Biochemist: Which surface of the FlgN protein from Eubacteriales does this nanobody cover?

The target: MDVGTSKGLESFLAFLRETTERHRMAEADRAEAEAATQDLLHALELGDDKAPGRARLGLKIREVRRQRRTAKDIAEQTRPVVDWVEQNRTVIKGLERLLGDVRKQERRSEGRSYAPRTHILEDIRRDGEKEGQHEQL

The starting binder: QVQLVESGGGLVQPGGSLRLSCAASRSLSRFELMGWYRQAPGKERESVASHSSSGLTDYADSVKGRFTISRDNAKNTVYLQMNSLKPEDTAVYYCTTEDLFSSDLSWGQGTQVTVSS

Co-folded model of the target and the binder:
Amino acid sequence: MDVGTSKGLESFLAFLRETTERHRMAEADRAEAEAATQDLLHALELGDDKAPGRARLGLKIREVRRQRRTAKDIAEQTRPVVDWVEQNRTVIKGLERLLGDVRKQERRSEGRSYAPRTHILEDIRRDGEKEGQHEQL
Amino acid sequence: QVQLVESGGGLVQPGGSLRLSCAASRSLSRFELMGWYRQAPGKERESVASHSSSGLTDYADSVKGRFTISRDNAKNTVYLQMNSLKPEDTAVYYCTTEDLFSSDLSWGQGTQVTVSS
Repeated sequence: MDVGTSKGLESFLAFLRETTERHRMAEADRAEAEAATQDLLHALELGDDKAPGRARLGLKIREVRRQRRTAKDIAEQTRPVVDWVEQNRTVIKGLERLLGDVRKQERRSEGRSYAPRTHILEDIRRDGEKEGQHEQL
Repeated sequence: QVQLVESGGGLVQPGGSLRLSCAASRSLSRFELMGWYRQAPGKERESVASHSSSGLTDYADSVKGRFTISRDNAKNTVYLQMNSLKPEDTAVYYCTTEDLFSSDLSWGQGTQVTVSS
């Protein structure tokens, strides 16, 4: 049973990871498009009318320029998140720890918090120590 | 390696229409052009139409205004609508893919288009 308490925190941490990945991919795409532009311009300068794909060089250049622009836009949009993540690693580690604590409580509220019968027997055998009454510890 | 399967060729009278289809065996990357080449008897293969992932198109001068290339990314399929066909359009039409960064083409097996009275 999903009680939902961890869901928002999971989503936020996933957002940070996914946005960082989008940024890395966009920067790689931008670099690749910049290199491809140089190669395509070089092919155009060589003037070899028989080179494979020369009939489509103009379309290739137009497409690569469009893709570079898209990658640049994505990198710029994601940059504040990446910068924040890089500057706040300790905060993120704390949020990851908090998520773990919340998940433990969720398991205790679901069937997994009901220990196998051996766990129940062990609690009984502890002579009724306040361990059971210290649930809030 | 992508596999390309063309369909839709055939015999048609001058002024008629045909629609060619080409299904790709996998999703196409954003770095791939799709398009059509053709080869008439005794001639070299020539580019007919091409379509980029962002929707840019290009056509040979001899087919502009008569042929339309389109692409359905969900079906990994490119189409060539050929209207006002002329005897000089008679050729084997090849579906192609081509990377933006490479000069190597992948080719389908081709489909025959014959325009004859």

Structural biologist: A largely helical, highly charged patch, spanning target residues Asp29 to Ala36 and Arg56 to Gln67. Every structure and outcome here is computed, not measured. Nanobody numbering is sequential.

Biochemist: Could G35Y+L100N tighten the binder's hold?

Structural biologist: No, a far looser hold is predicted. In the baseline, our best design so far, CDR3 Leu100 rests against target Lys60, Glu63 and Val64, while CDR1 Gly35 grazes Arg56. The variant has no reliable placement; lost hydrophobic contact or crowding by tyrosine could be responsible.

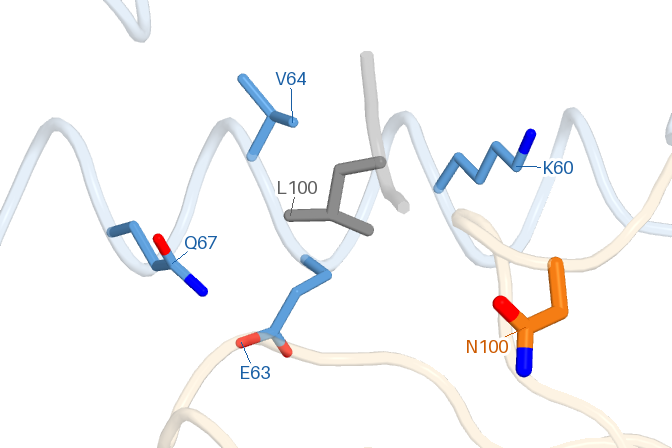
L100N overlaid on the baseline near target Lys60, Glu63 and Val64, with the old side chain gray, the new orange and target residues blue. Only one of the repeated predictions is pictured each time, with dashes for its possible hydrogen bonds; some don't hold up in repeat predictions, and the text doesn't count them.

Biochemist: Does L33E+S103E improve affinity?

Structural biologist: No, predicted affinity is much poorer. Binder Leu33 lies against target Arg56, Leu59 and Lys60, and CDR3 Ser103 skims Lys60. Glutamates might seem suited to those basic neighbors, yet no convincing complex emerges, perhaps because leucine's nonpolar contact matters more.

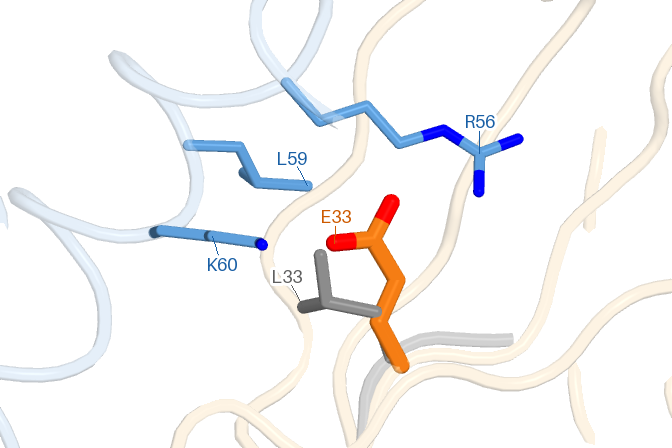
L33E overlaid on the baseline near target Arg56, Leu59 and Lys60.

Biochemist: How does S50L+S52E stack up against the baseline?

Structural biologist: Far behind in predicted binding. In CDR2, Ser50 touches target Arg56 and Ser52 hydrogen-bonds to Glu63. The variant's position is uncertain, but a glutamate facing Glu63 would plausibly be repelled.

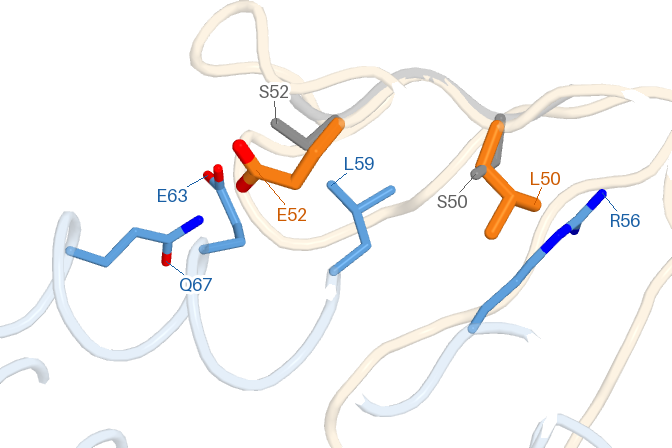
S50L+S52E overlaid on the baseline near target Arg56 and Glu63.

Biochemist: Would S54T bind less well?

Structural biologist: No, about as well in the model. Threonine keeps this CDR2 serine's hydrogen bonds to target Glu63 and Arg66, and its added contact with both brings no evident benefit. Serine stays.

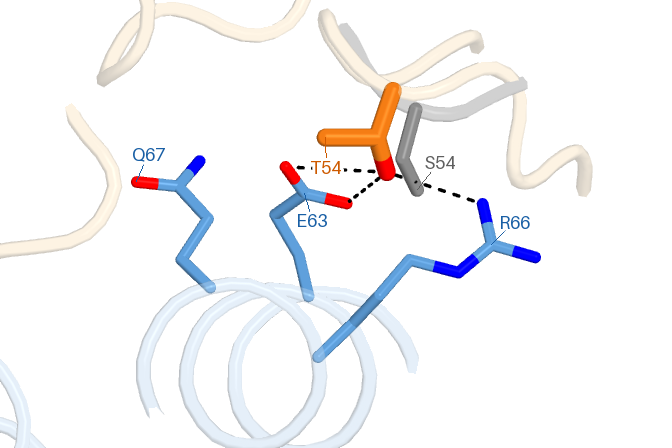
S54T beside target Glu63 and Arg66.

Biochemist: Could S53N+F101K give a tighter hold?

Structural biologist: Yes, a tighter hold is predicted, and this becomes the baseline. In CDR2, Asn53 loses serine's hydrogen bonds to target Glu63 and Gln67. In CDR3, Lys101 keeps phenylalanine's contact with target Ala36 but not Glu32, while binder Phe31 gains Asp29 and Ala33. Lysine may suit the acidic surroundings, but neither substitution is isolated.

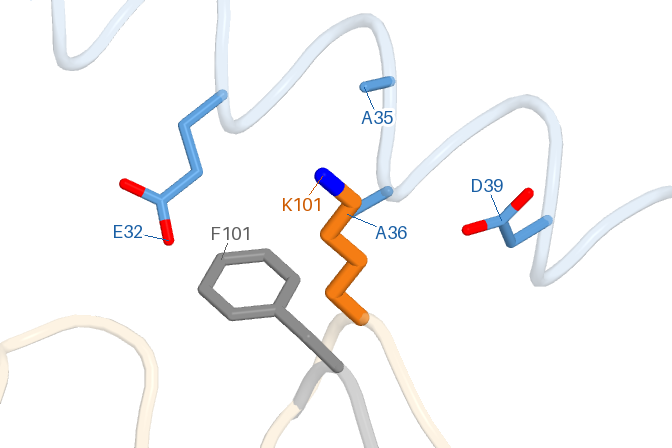
F101K near target Glu32, Ala36 and Asp39.

Biochemist: Does D99Y bring better affinity?

Structural biologist: Yes, better predicted affinity, so it is carried forward too. Both residues at this CDR3 position only brush target Lys60, so direct contact doesn't explain it. Binder Asn53 now hydrogen-bonds to target Glu63 and Gln67, though several backbone bonds elsewhere disappear; the effect may be indirect.

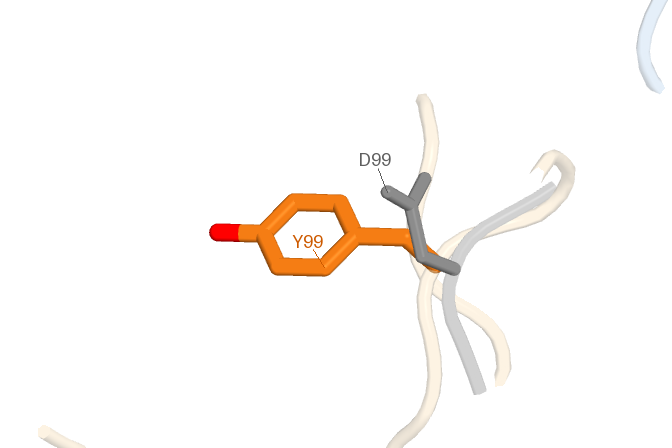
D99Y, with no target residue close enough to draw.

Biochemist: Where does S54T+L100V stand against this baseline?

Structural biologist: Behind it in computed binding. Thr54 keeps serine's hydrogen bonds, and Val100 still meets target Lys60, Glu63 and Val64. Since S54T alone was neutral on the earlier baseline, I suspect the shorter valine fills its site less well.

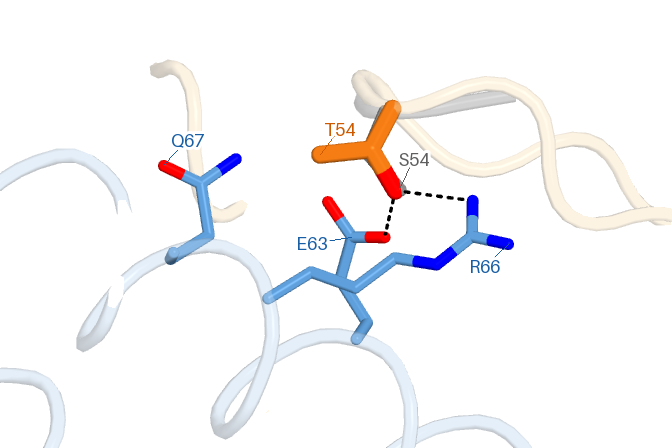
S54T beside target Glu63, Arg66 and Gln67.

Biochemist: Would L33I+S50N weaken binding?

Structural biologist: No, expected binding is similar, and the baseline stays. In CDR1, isoleucine preserves leucine's contacts with target Leu59 and Lys60. Asn50 gives up serine's hydrogen bond to target Arg56, but framework Tyr37 forms one, possibly compensating.

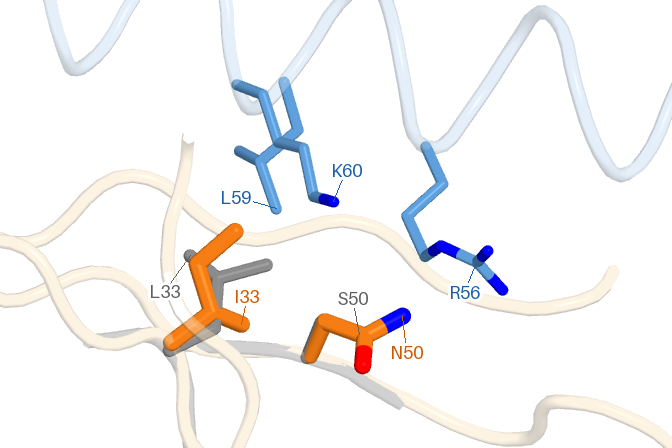
L33I+S50N near target Arg56, Leu59 and Lys60.

Biochemist: Could F31L+S102E strengthen the grip?

Structural biologist: No, the modelled grip is much looser. CDR1 Phe31 spans target Asp29, Glu32, Ala33 and Gln67; leucine retains only Glu32. CDR3 Glu102 keeps serine's backbone bond to Lys60, but binder Asn53 loses its hydrogen bonds. Losing the broad ring may hurt, as may the added charge.

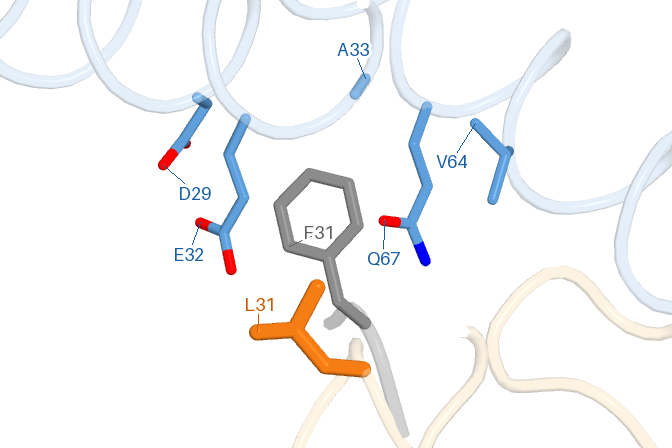
F31L near target Asp29, Glu32, Ala33 and Gln67.

Biochemist: Does F31R+L105W raise affinity?

Structural biologist: No, predicted affinity is poorer. Arg31 forms salt bridges with target Asp29 and Glu32 and a hydrogen bond to Gln67, but loses Ala33. CDR3 position 105 stays peripheral, grazing target Gly53 instead of Arg56. Charge pairing may not replace the ring's fit, although tryptophan could share the blame.

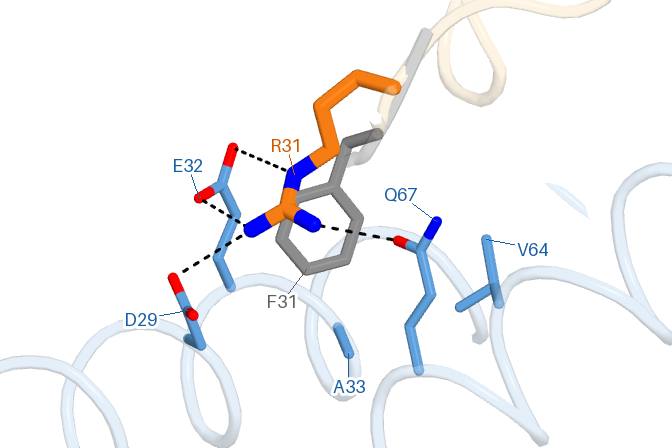
F31R near target Asp29, Glu32 and Gln67.

Biochemist: How does E98P+S103L compare?

Structural biologist: It falls far behind in predicted binding, with no dependable placement. CDR3 Glu98 makes salt bridges to target Arg56 and Lys60, whereas Ser103 hardly reaches Pro52 and Lys60. Proline removes that charge and constrains the backbone, making it the likelier cause.

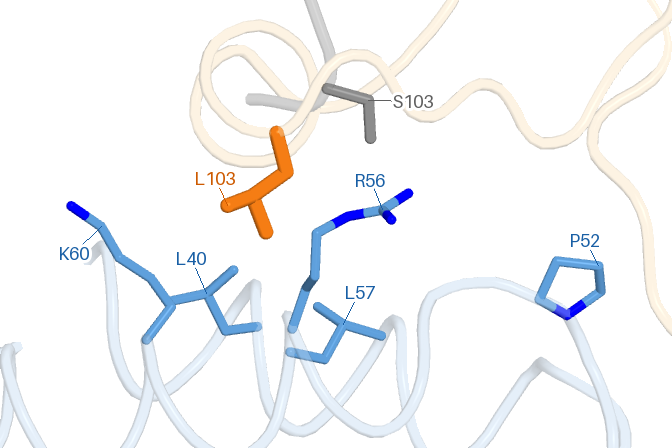
S103L overlaid on the baseline near target Pro52 and Lys60.

Biochemist: Would S54D+T57S bind less well?

Structural biologist: Yes, much less well in the model. Asp54 retains backbone bonds but loses serine's side-chain bonds to target Glu63 and Arg66, and sets a negative charge beside Glu63. CDR2 position 57 merely loses a faint touch on Leu59, so repulsion seems the better explanation.

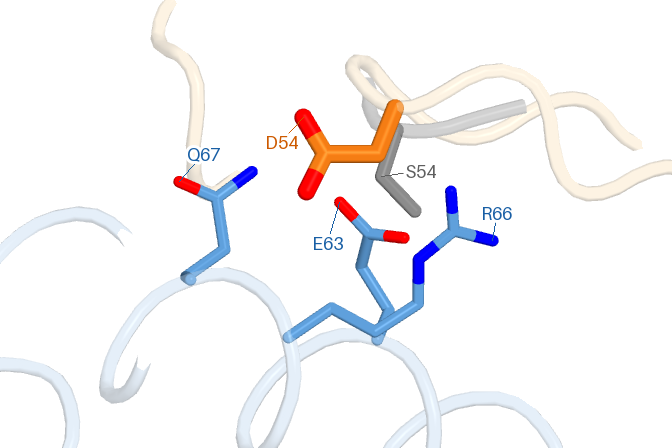
S54D beside target Glu63 and Arg66.

Biochemist: Could L100G tighten the hold?

Structural biologist: No, the predicted hold is far looser, with no settled placement. Glycine removes the side chain lying against target Lys60, Glu63 and Val64, and may make the loop floppier. This lone substitution suggests leucine is an anchor, consistent with the asparagine and valine steps.

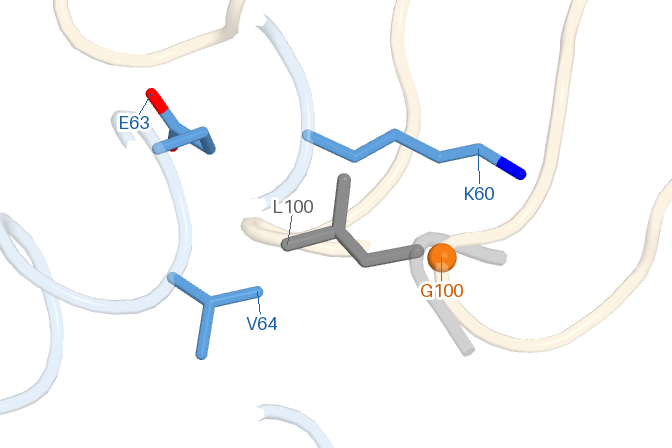
L100G overlaid on the baseline near target Lys60, Glu63 and Val64.

Biochemist: Does S103W offer better affinity?

Structural biologist: No, computed affinity is about equal. Where serine makes little contact, tryptophan reaches target Leu40, Ala51, Pro52, Leu57 and Lys60. Bulk evidently fits, but more contact isn't automatically a gain, and serine stays.

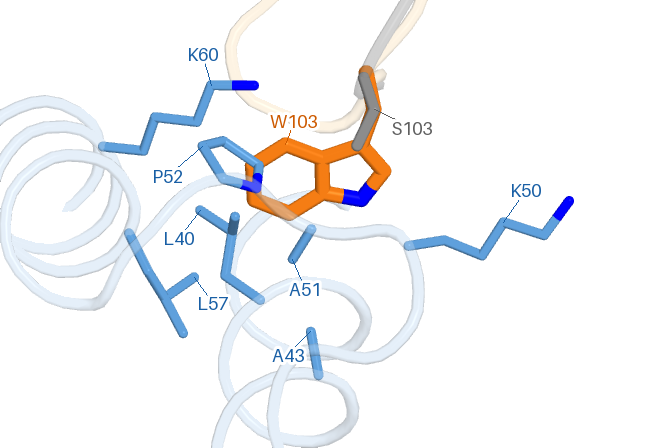
S103W near target Leu40, Pro52, Leu57 and Lys60.

Biochemist: How does F31Q+D58H stack up?

Structural biologist: Behind the baseline in predicted binding. Gln31 trades the ring's broad contact for a hydrogen bond to target Gln67. CDR2 His58 settles against Ala55, which aspartate only skims, and binder Asn53 loses its hydrogen bonds. Ring loss is again a plausible cause, though never isolated.

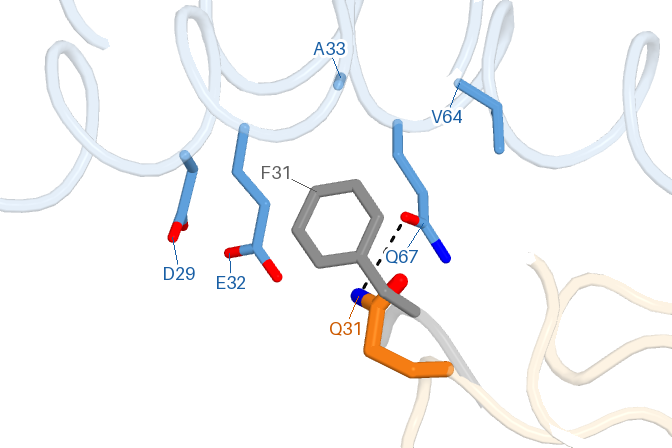
F31Q near target Asp29, Glu32, Ala33 and Gln67.

Biochemist: Would S52R+L56E bind less well?

Structural biologist: Yes, far less well by prediction, without a trustworthy complex. Binder Ser52 hydrogen-bonds to target Glu63, and CDR2 Leu56 lies across Leu59, Arg62, Glu63 and Arg66. Despite the opposite charges nearby, arginine may be too large, and glutamate may sacrifice hydrophobic contact.

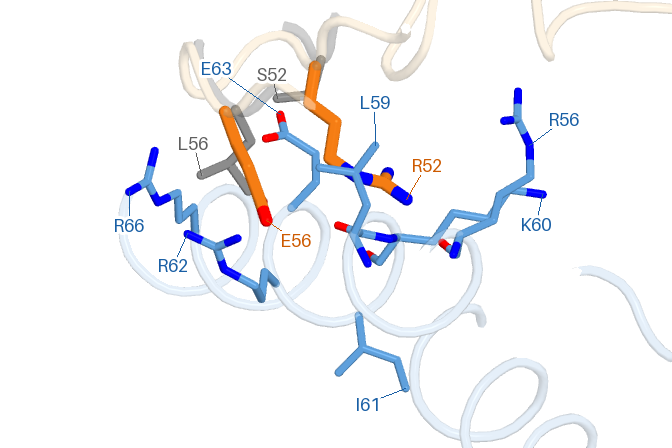
S52R+L56E overlaid on the baseline near target Leu59, Arg62, Glu63 and Arg66.

Biochemist: Which design is best overall?

Structural biologist: The one carrying S53N+D99Y+F101K. Its predicted binding is far better than the start's, with moderate confidence in the interface.

Its sequence: QVQLVESGGGLVQPGGSLRLSCAASRSLSRFELMGWYRQAPGKERESVASHSNSGLTDYADSVKGRFTISRDNAKNTVYLQMNSLKPEDTAVYYCTTEYLKSSDLSWGQGTQVTVSS

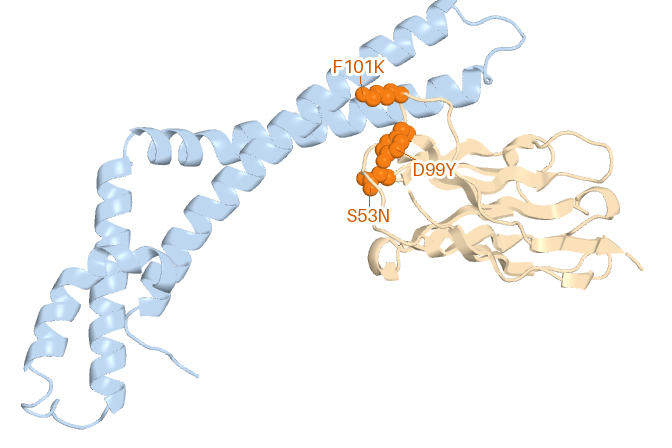
The whole final complex, with the target pale blue, the binder pale orange and substituted side chains as orange spheres.

Biochemist: So what does this target want from a binder?

Structural biologist: The predictions favor nonpolar side chains lying along its charged helices: leucine at binder position 100 against target Lys60, Glu63 and Val64, leucine or isoleucine at 33, probably leucine at 56, and probably phenylalanine at 31. Around them, they favor Glu98 pairing with target Arg56 and Lys60, Arg30 pairing with target Asp29, and small hydroxyl side chains at binder 52 and 54 facing Glu63. Keep Tyr99, and keep Asn53 and Lys101 together.

Avoid shrinking Leu100, placing acids beside target Glu63, or trading nonpolar contacts for charges just because an opposite charge is near. Much of this comes from paired substitutions, so Leu100 and Tyr99 have the most direct support.